# Designing a minibinder for a Lactobacillaceae redox protein

The target was a redox protein from Lactobacillaceae, described as a regulator of disulfide bond formation, or possibly one domain of it.

Target sequence: MEELRLSDFPILYTTQAVNEDGIEGHAYIPNGLEVAVSSPLKAVPGSNPEQLIGLALSTCLNATLEAIEKEHGQTHQSKVVTTVKMSRDRFGYQFFLDARVTIPEVDAETAARWLAIAETRCPVAKLVGPSANVTIQLA

Starting binder: GDVDFDSMSDEELLAFGEALKDAKARALRRAMNNPEVLEGENFRRYFAELEELVSMQMDHIEAYARRFQ

Modelled complex:
């Protein structure tokens, strides 16, 4: 297969995610979602990068699985639970993501195949999945 | 697993993590570029490869934590 060009796959969606407040305040999409943010290390209400990246992976991967289920004549029944952990490292902080996927109503080999297909289609899984800190597996 | 992470130097342990990242990226790119990788008997070989990489990755994460955290 020859090299693909950007003109073969036009951009379908563009947005901007903005944070002007740092770890305490809010982050937002212009004319859209607004999220209060706070440090995960304080007992203060608010979201944080840990929750946001976990939700991004769970949502994107499960939406991809939903499309695969539909391709095979099934209603959406899959579930993705992403556990996110944060620790220090030598240079600052690091995340660990462990996504556990349930695909009911199919045998184990089919579930494994659908998950592998989903990993080739899901843009969040493609961005983060190769990381040594990210695992994606059947539950 | 079969890998003795506790006998590695700090540098070797960190380099192993980078090698796992590279191997996972290569496997994913192969599946993306060659859809037949995910079909029939090819899928069983691909799945076995991924299972081994993930198993080593989980062991490596634990060894890293024992060493540095």
């Amino acid at each position: 297969m020859e090299e693909l060009r950007l003109s073969d796959f036009p951009i379908l969606y563009t947005t901007q995610a903005v944070n002007e407040d740092g770890i305490e305040g809010h982050a937002y999409i212009p004319n859209g979602l607004e999220v209060a943010v706070s440090s995960p290390l304080k007992a203060v209400p608010g979201s944080n990068p840990e929750q946001l990246i976990g939700l991004a992976l769970s949502t994107c991967l499960n939406a991809t699985l939903e499309a695969i289920e539909k391709e095979h004549g099934q209603t959406h029944q899959s579930k993705v639970v992403t556990t996110v952990k944060m620790s220090r490292d030598r240079f600052g902080y690091q995340f660990f993501l462990d996504a556990r996927v349930t695909i009911p109503e199919v045998d184990a080999e089919t579930a494994a195949r659908w998950l592998a297909i989903a990993e080739t289609r899901c843009p969040v899984a493609k961005l983060v999945g190769p990381s040594a800190n990210v695992t994606i597996q059947l539950a | 697993g079969d890998v003795d992470f506790d006998s590695m130097s700090d540098e070797e342990l960190l380099a192993f993590g980078e090698a796992l990242k590279d191997a996972k990226a290569r496997a994913l790119r192969r599946a993306m570029n060659n859809p037949e990788v995910l079909e029939g008997e090819n899928f069983r070989r691909y799945f076995a490869e991924l299972e081994e990489l993930v198993s080593m990755q989980m062991d490596h994460i634990e060894a890293y934590a024992r060493r540095f955290q």

All structures and effects described here are a model's predictions, and none was measured.

## Binder helix 2 and the target loop around P130

The first substitution was Q57K, in the binder's helix 2. The starting design could not be placed reliably on the target, so Q57 had no contacts to describe. With lysine there, the binder was predicted to bind more readily, and this variant became the current lead. K57 hydrogen-bonded to the backbone of target G129, P130, S131 and V134, and lay against A132 and T135. Its flexible chain probably delivered a charged amino group into a cluster of carbonyl oxygens.

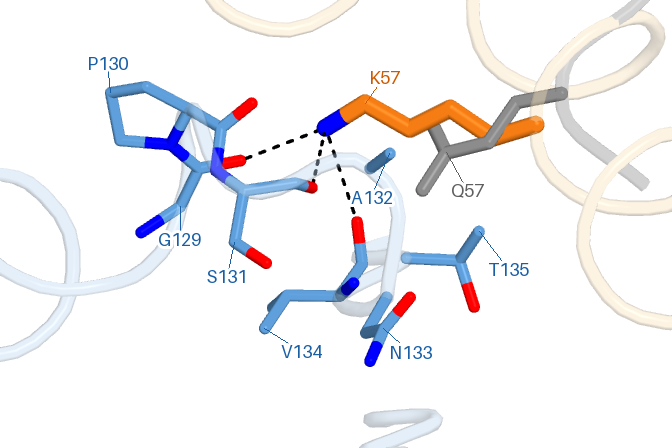
Q57K beside target residues G129 to T135, with the old side chain in gray, the new one in orange and the target in blue. Dashes in these pictures mark polar contacts in a single prediction; only those that persist from model to model count as bonds in the text.

Next door, M58Q replaced a methionine that grazed target R100, T135 and Q137. The variant was expected to bind far less avidly than the current lead. It had no dependable position on the target, suggesting that even light nonpolar contact mattered here and that a polar amide was a poor replacement.

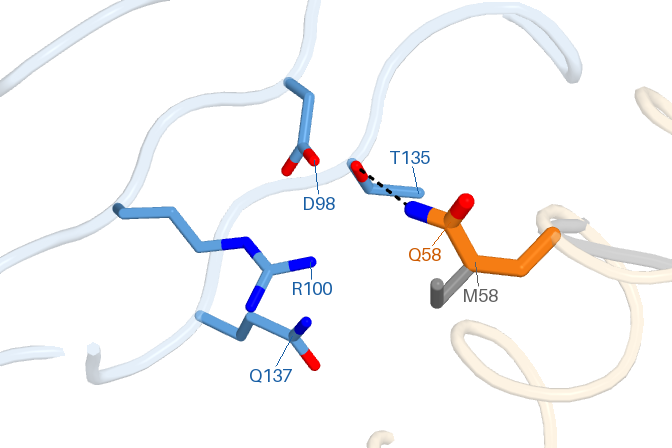
M58Q with target D98, R100, T135 and Q137.

## Contacts along binder helix 1

M32R changed a helix 1 residue that rested on target T120 and K126. With arginine in place, the binder plausibly bound far worse, and the model found no convincing arrangement for the pair. A positive charge beside target K126 may have introduced repulsion where methionine had offered neutral packing.

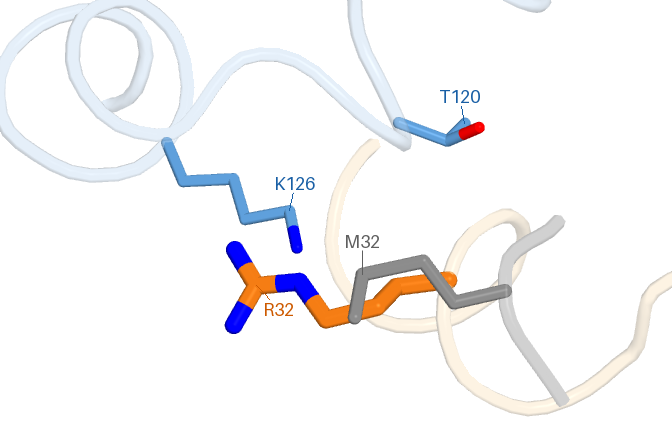
M32R with target T120 and K126.

Earlier in that helix, D10E lengthened an aspartate that brushed target R90. This variant probably bound far worse, according to the model, which could no longer settle on a complex. The charge was unchanged, and such a faint contact does not explain the loss.

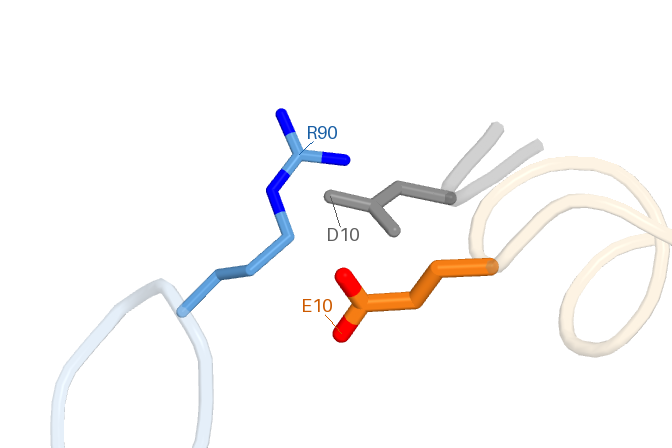
D10E overlaid on the earlier design's pose, near target R90.

## The target helix around A112 and strand around T135

F43Y added a hydroxyl to a ring in binder helix 2 that sat against target A112, R113 and A116. It was predicted to be highly detrimental relative to the current lead. No reliable binding mode emerged, perhaps because the alanine patch accommodated a polar ring tip poorly.

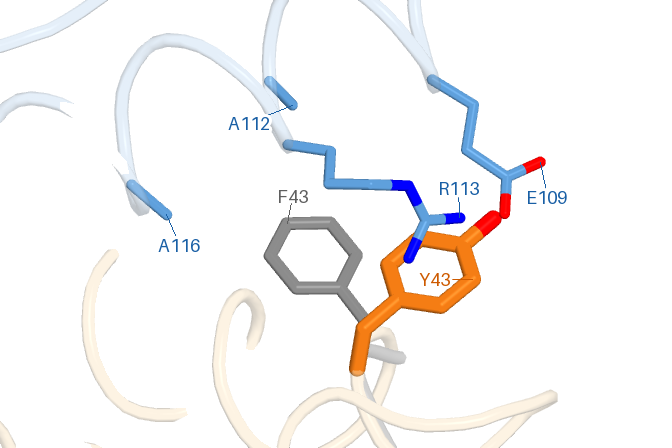
F43Y overlaid on the earlier design's pose, with target E109, A112, R113 and A116.

Farther along helix 2, V54Y replaced a valine in light contact with target T135, I136 and Q137. The binder was now predicted to bind much less readily. Its placement became uncertain, possibly because tyrosine was too bulky for the space against the strand.

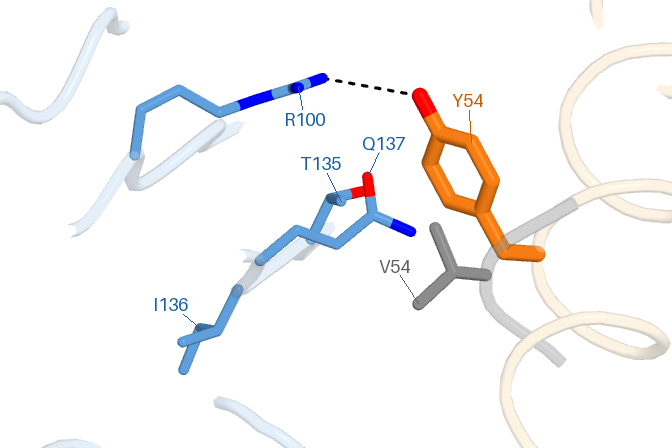
V54Y with target R100, T135, I136 and Q137.

F43A removed the binder ring that covered target A112, R113 and A116. Modelled binding was far less avid, with no well-defined complex. A lone methyl group presumably could not reach across the surface that phenylalanine had buried.

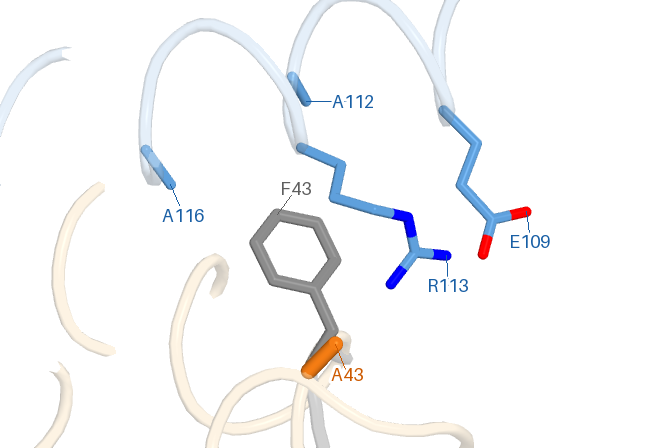
F43A overlaid on the earlier design's pose, with target E109, A112, R113 and A116.

V54L enlarged the valine that skimmed target T135, I136 and Q137 by one carbon. With leucine in place, predicted binding was about the same, and the current lead kept valine. L54 sat more snugly on target T135 and Q137, but the backbone hydrogen bond from binder L38 to target R113 disappeared. The gain and loss may have cancelled.

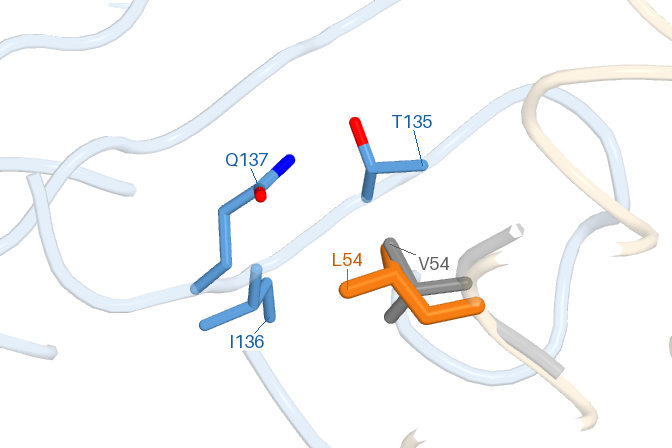
V54L with target T135, I136 and Q137.

## Polar positions on the binder helices

S55R changed a helix 2 serine with no consistent target contact. The variant probably bound better, by the model's estimate, and became the current lead. R55 found no lasting partner on the target either, and binder F68 lost its contact with target R90, so the contacts do not explain the gain.

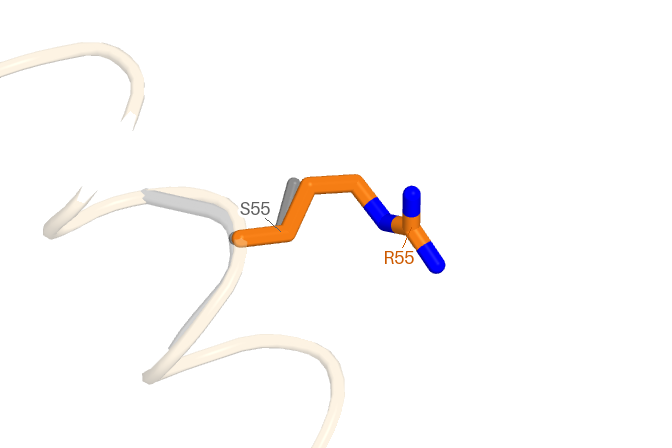
S55R, with no target residue close enough to be drawn.

In helix 1, K21S shortened a lysine that leaned on target P130 and S131. It was predicted to be beneficial and joined Q57K and S55R in the current lead. S21 still touched S131 and now hydrogen-bonded to the backbone of P130. A small hydroxyl-bearing side chain seemed to suit this close approach to the loop.

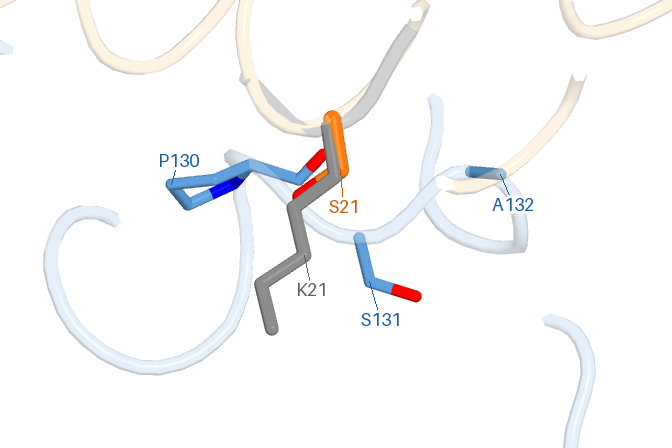
K21S with target P130, S131 and A132.

## Where binder helix 2 meets the target helix

F43A was tried again on this updated binder, removing the ring from target A112, R113 and A116. The binder was predicted to bind much less readily. It again lacked a trustworthy placement, so the intervening substitutions apparently could not compensate for the missing ring.

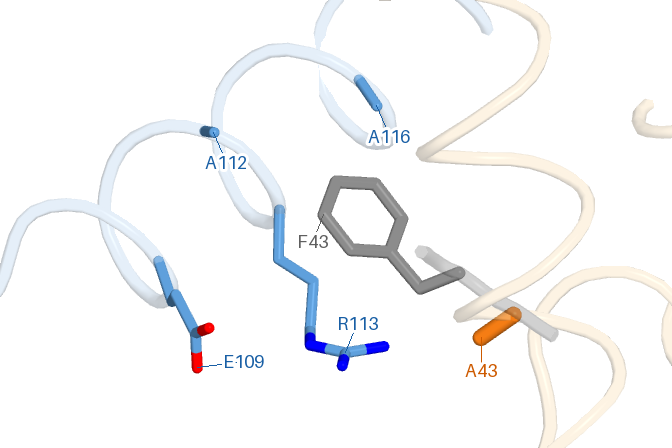
F43A with target E109, A112, R113 and A116.

F43Y also returned, altering the same ring over target A112, R113 and A116. The variant was expected to bind far less avidly. This time its contacts could be read: Y43 hydrogen-bonded to target E109 and lay against E109 and R113, but had left both alanines. The new bond probably did not repay the lost hydrophobic packing.

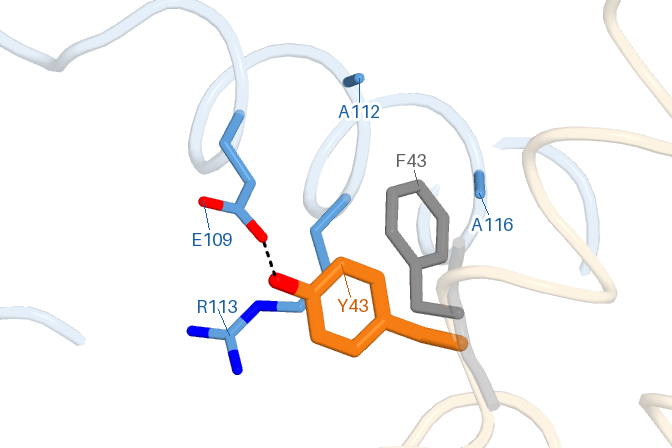
F43Y with target E109, A112, R113 and A116.

One helical turn away, F47R replaced a phenylalanine resting on target A112. With arginine in place, the modelled binder plausibly bound better, and the substitution was carried forward. R47 touched the same alanine, leaving the reason unclear. It may have suited a partly exposed site near the target's acidic E109, although no salt bridge was seen.

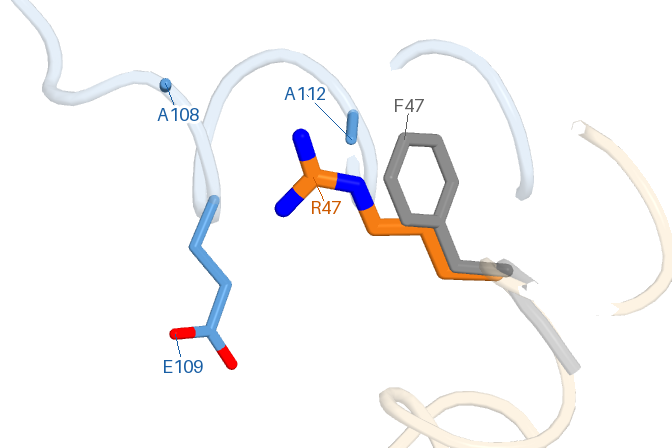
F47R with target A108, E109 and A112.

## Along the target-facing side of binder helix 2

K57Y replaced the lysine that hydrogen-bonded to the backbone of target G129, P130, S131 and V134. It was predicted to be strongly detrimental, and the binder could not be positioned with any certainty. A rigid, neutral ring probably could not reproduce lysine's fit among the carbonyls.

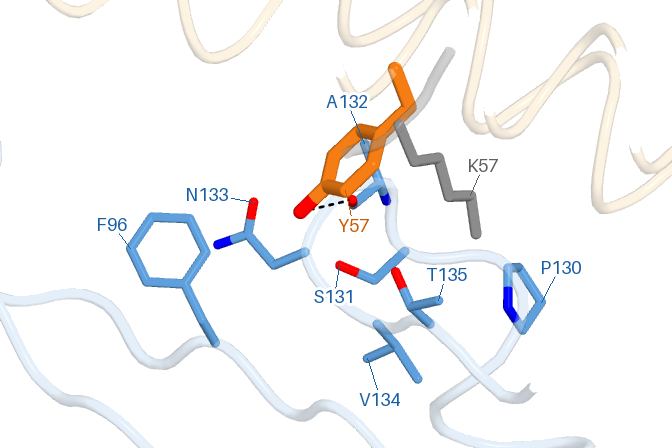
K57Y with target F96 and P130 to T135.

K57Q put the original glutamine back in place of that loop-binding lysine. The binder was now computed to bind much less readily. Q57 hydrogen-bonded to the backbone of target S131, A132 and V134 and still lay against A132 and T135. Meanwhile, binder K24 gave up its salt bridge with target E119 to bond with the backbone of G129, S131 and V134. The target loop seemed to favor a positive charge, even one borrowed at the cost of another interaction.

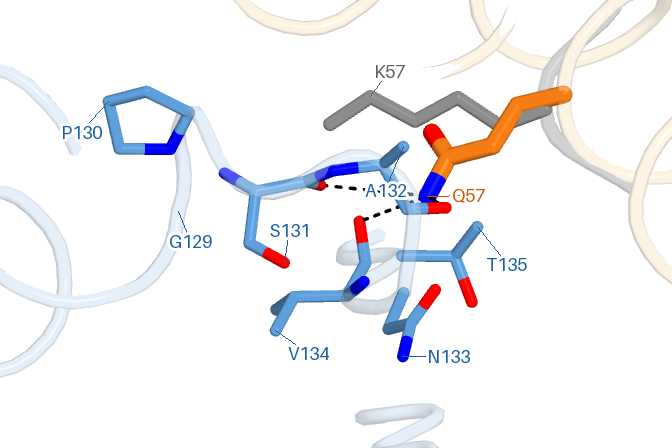
K57Q with target residues G129 to T135.

R47M exchanged the arginine lying on target A112 for a flexible, uncharged side chain. The variant was expected to bind far less avidly. M47 kept the A112 contact, but since both methionine and phenylalanine trailed arginine, charge or polarity probably mattered beyond that packing.

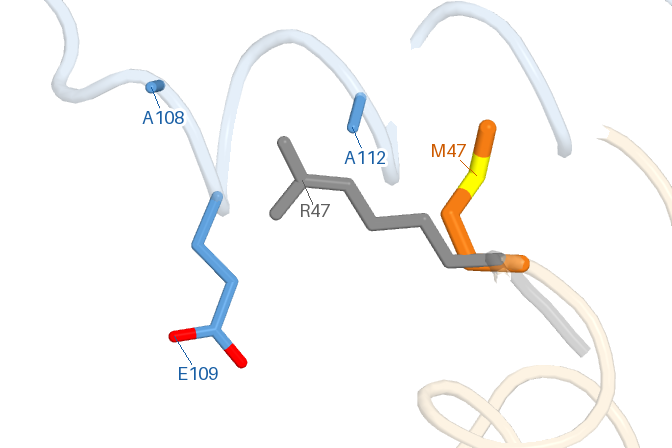
R47M with target A108, E109 and A112.

Near the end of helix 2, A65I enlarged an alanine that had no persistent target contact. In the model, this variant probably bound better, and it became the current lead. I65 reached target F96, while binder Y64 lost a hydrogen bond to target Q94. The added hydrophobic contact may have outweighed that loss.

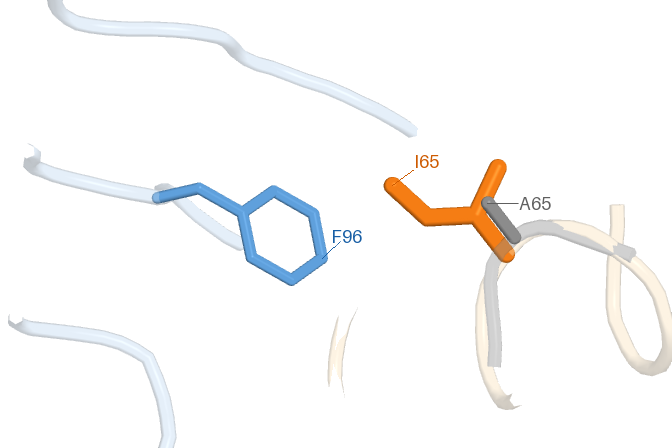
A65I with target F96.

## The whole interface

The best design combined K21S, F47R, S55R, Q57K and A65I. It had a confidently modelled interface and was predicted to bind far better than the starting binder.

Final binder: GDVDFDSMSDEELLAFGEALSDAKARALRRAMNNPEVLEGENFRRYRAELEELVRMKMDHIEAYIRRFQ

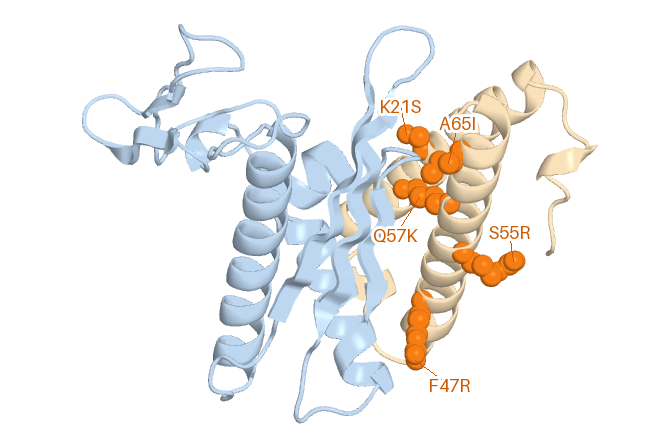
The final complex, with the target in pale blue, the binder in pale orange and side chains that differ from the start as orange spheres.

At the target's P130 loop, the predictions favor lysine at binder position 57 and serine at 21, both hydrogen-bonding to backbone. Binder K24, A25 and L28 support them by surrounding target P130, with K24 also forming a salt bridge to E119.

Against the target helix, they favor phenylalanine at binder position 43, arginine at 47 and methionine at 32, with the backbone of binder L38 bonded to target R113. Against the strands, they favor nonpolar binder side chains: valine or leucine at 54, methionine at 58, and isoleucine at 65, which joins I61 and Y64 on target F96. Arginine is also preferred at binder position 55, for no evident contact reason.

The predictions argue against replacing binder K57 with glutamine or tyrosine, removing or hydroxylating the F43 ring, or making position 47 nonpolar. They also disfavor tyrosine at 54, arginine at 32, glutamine at 58 and glutamate at 10.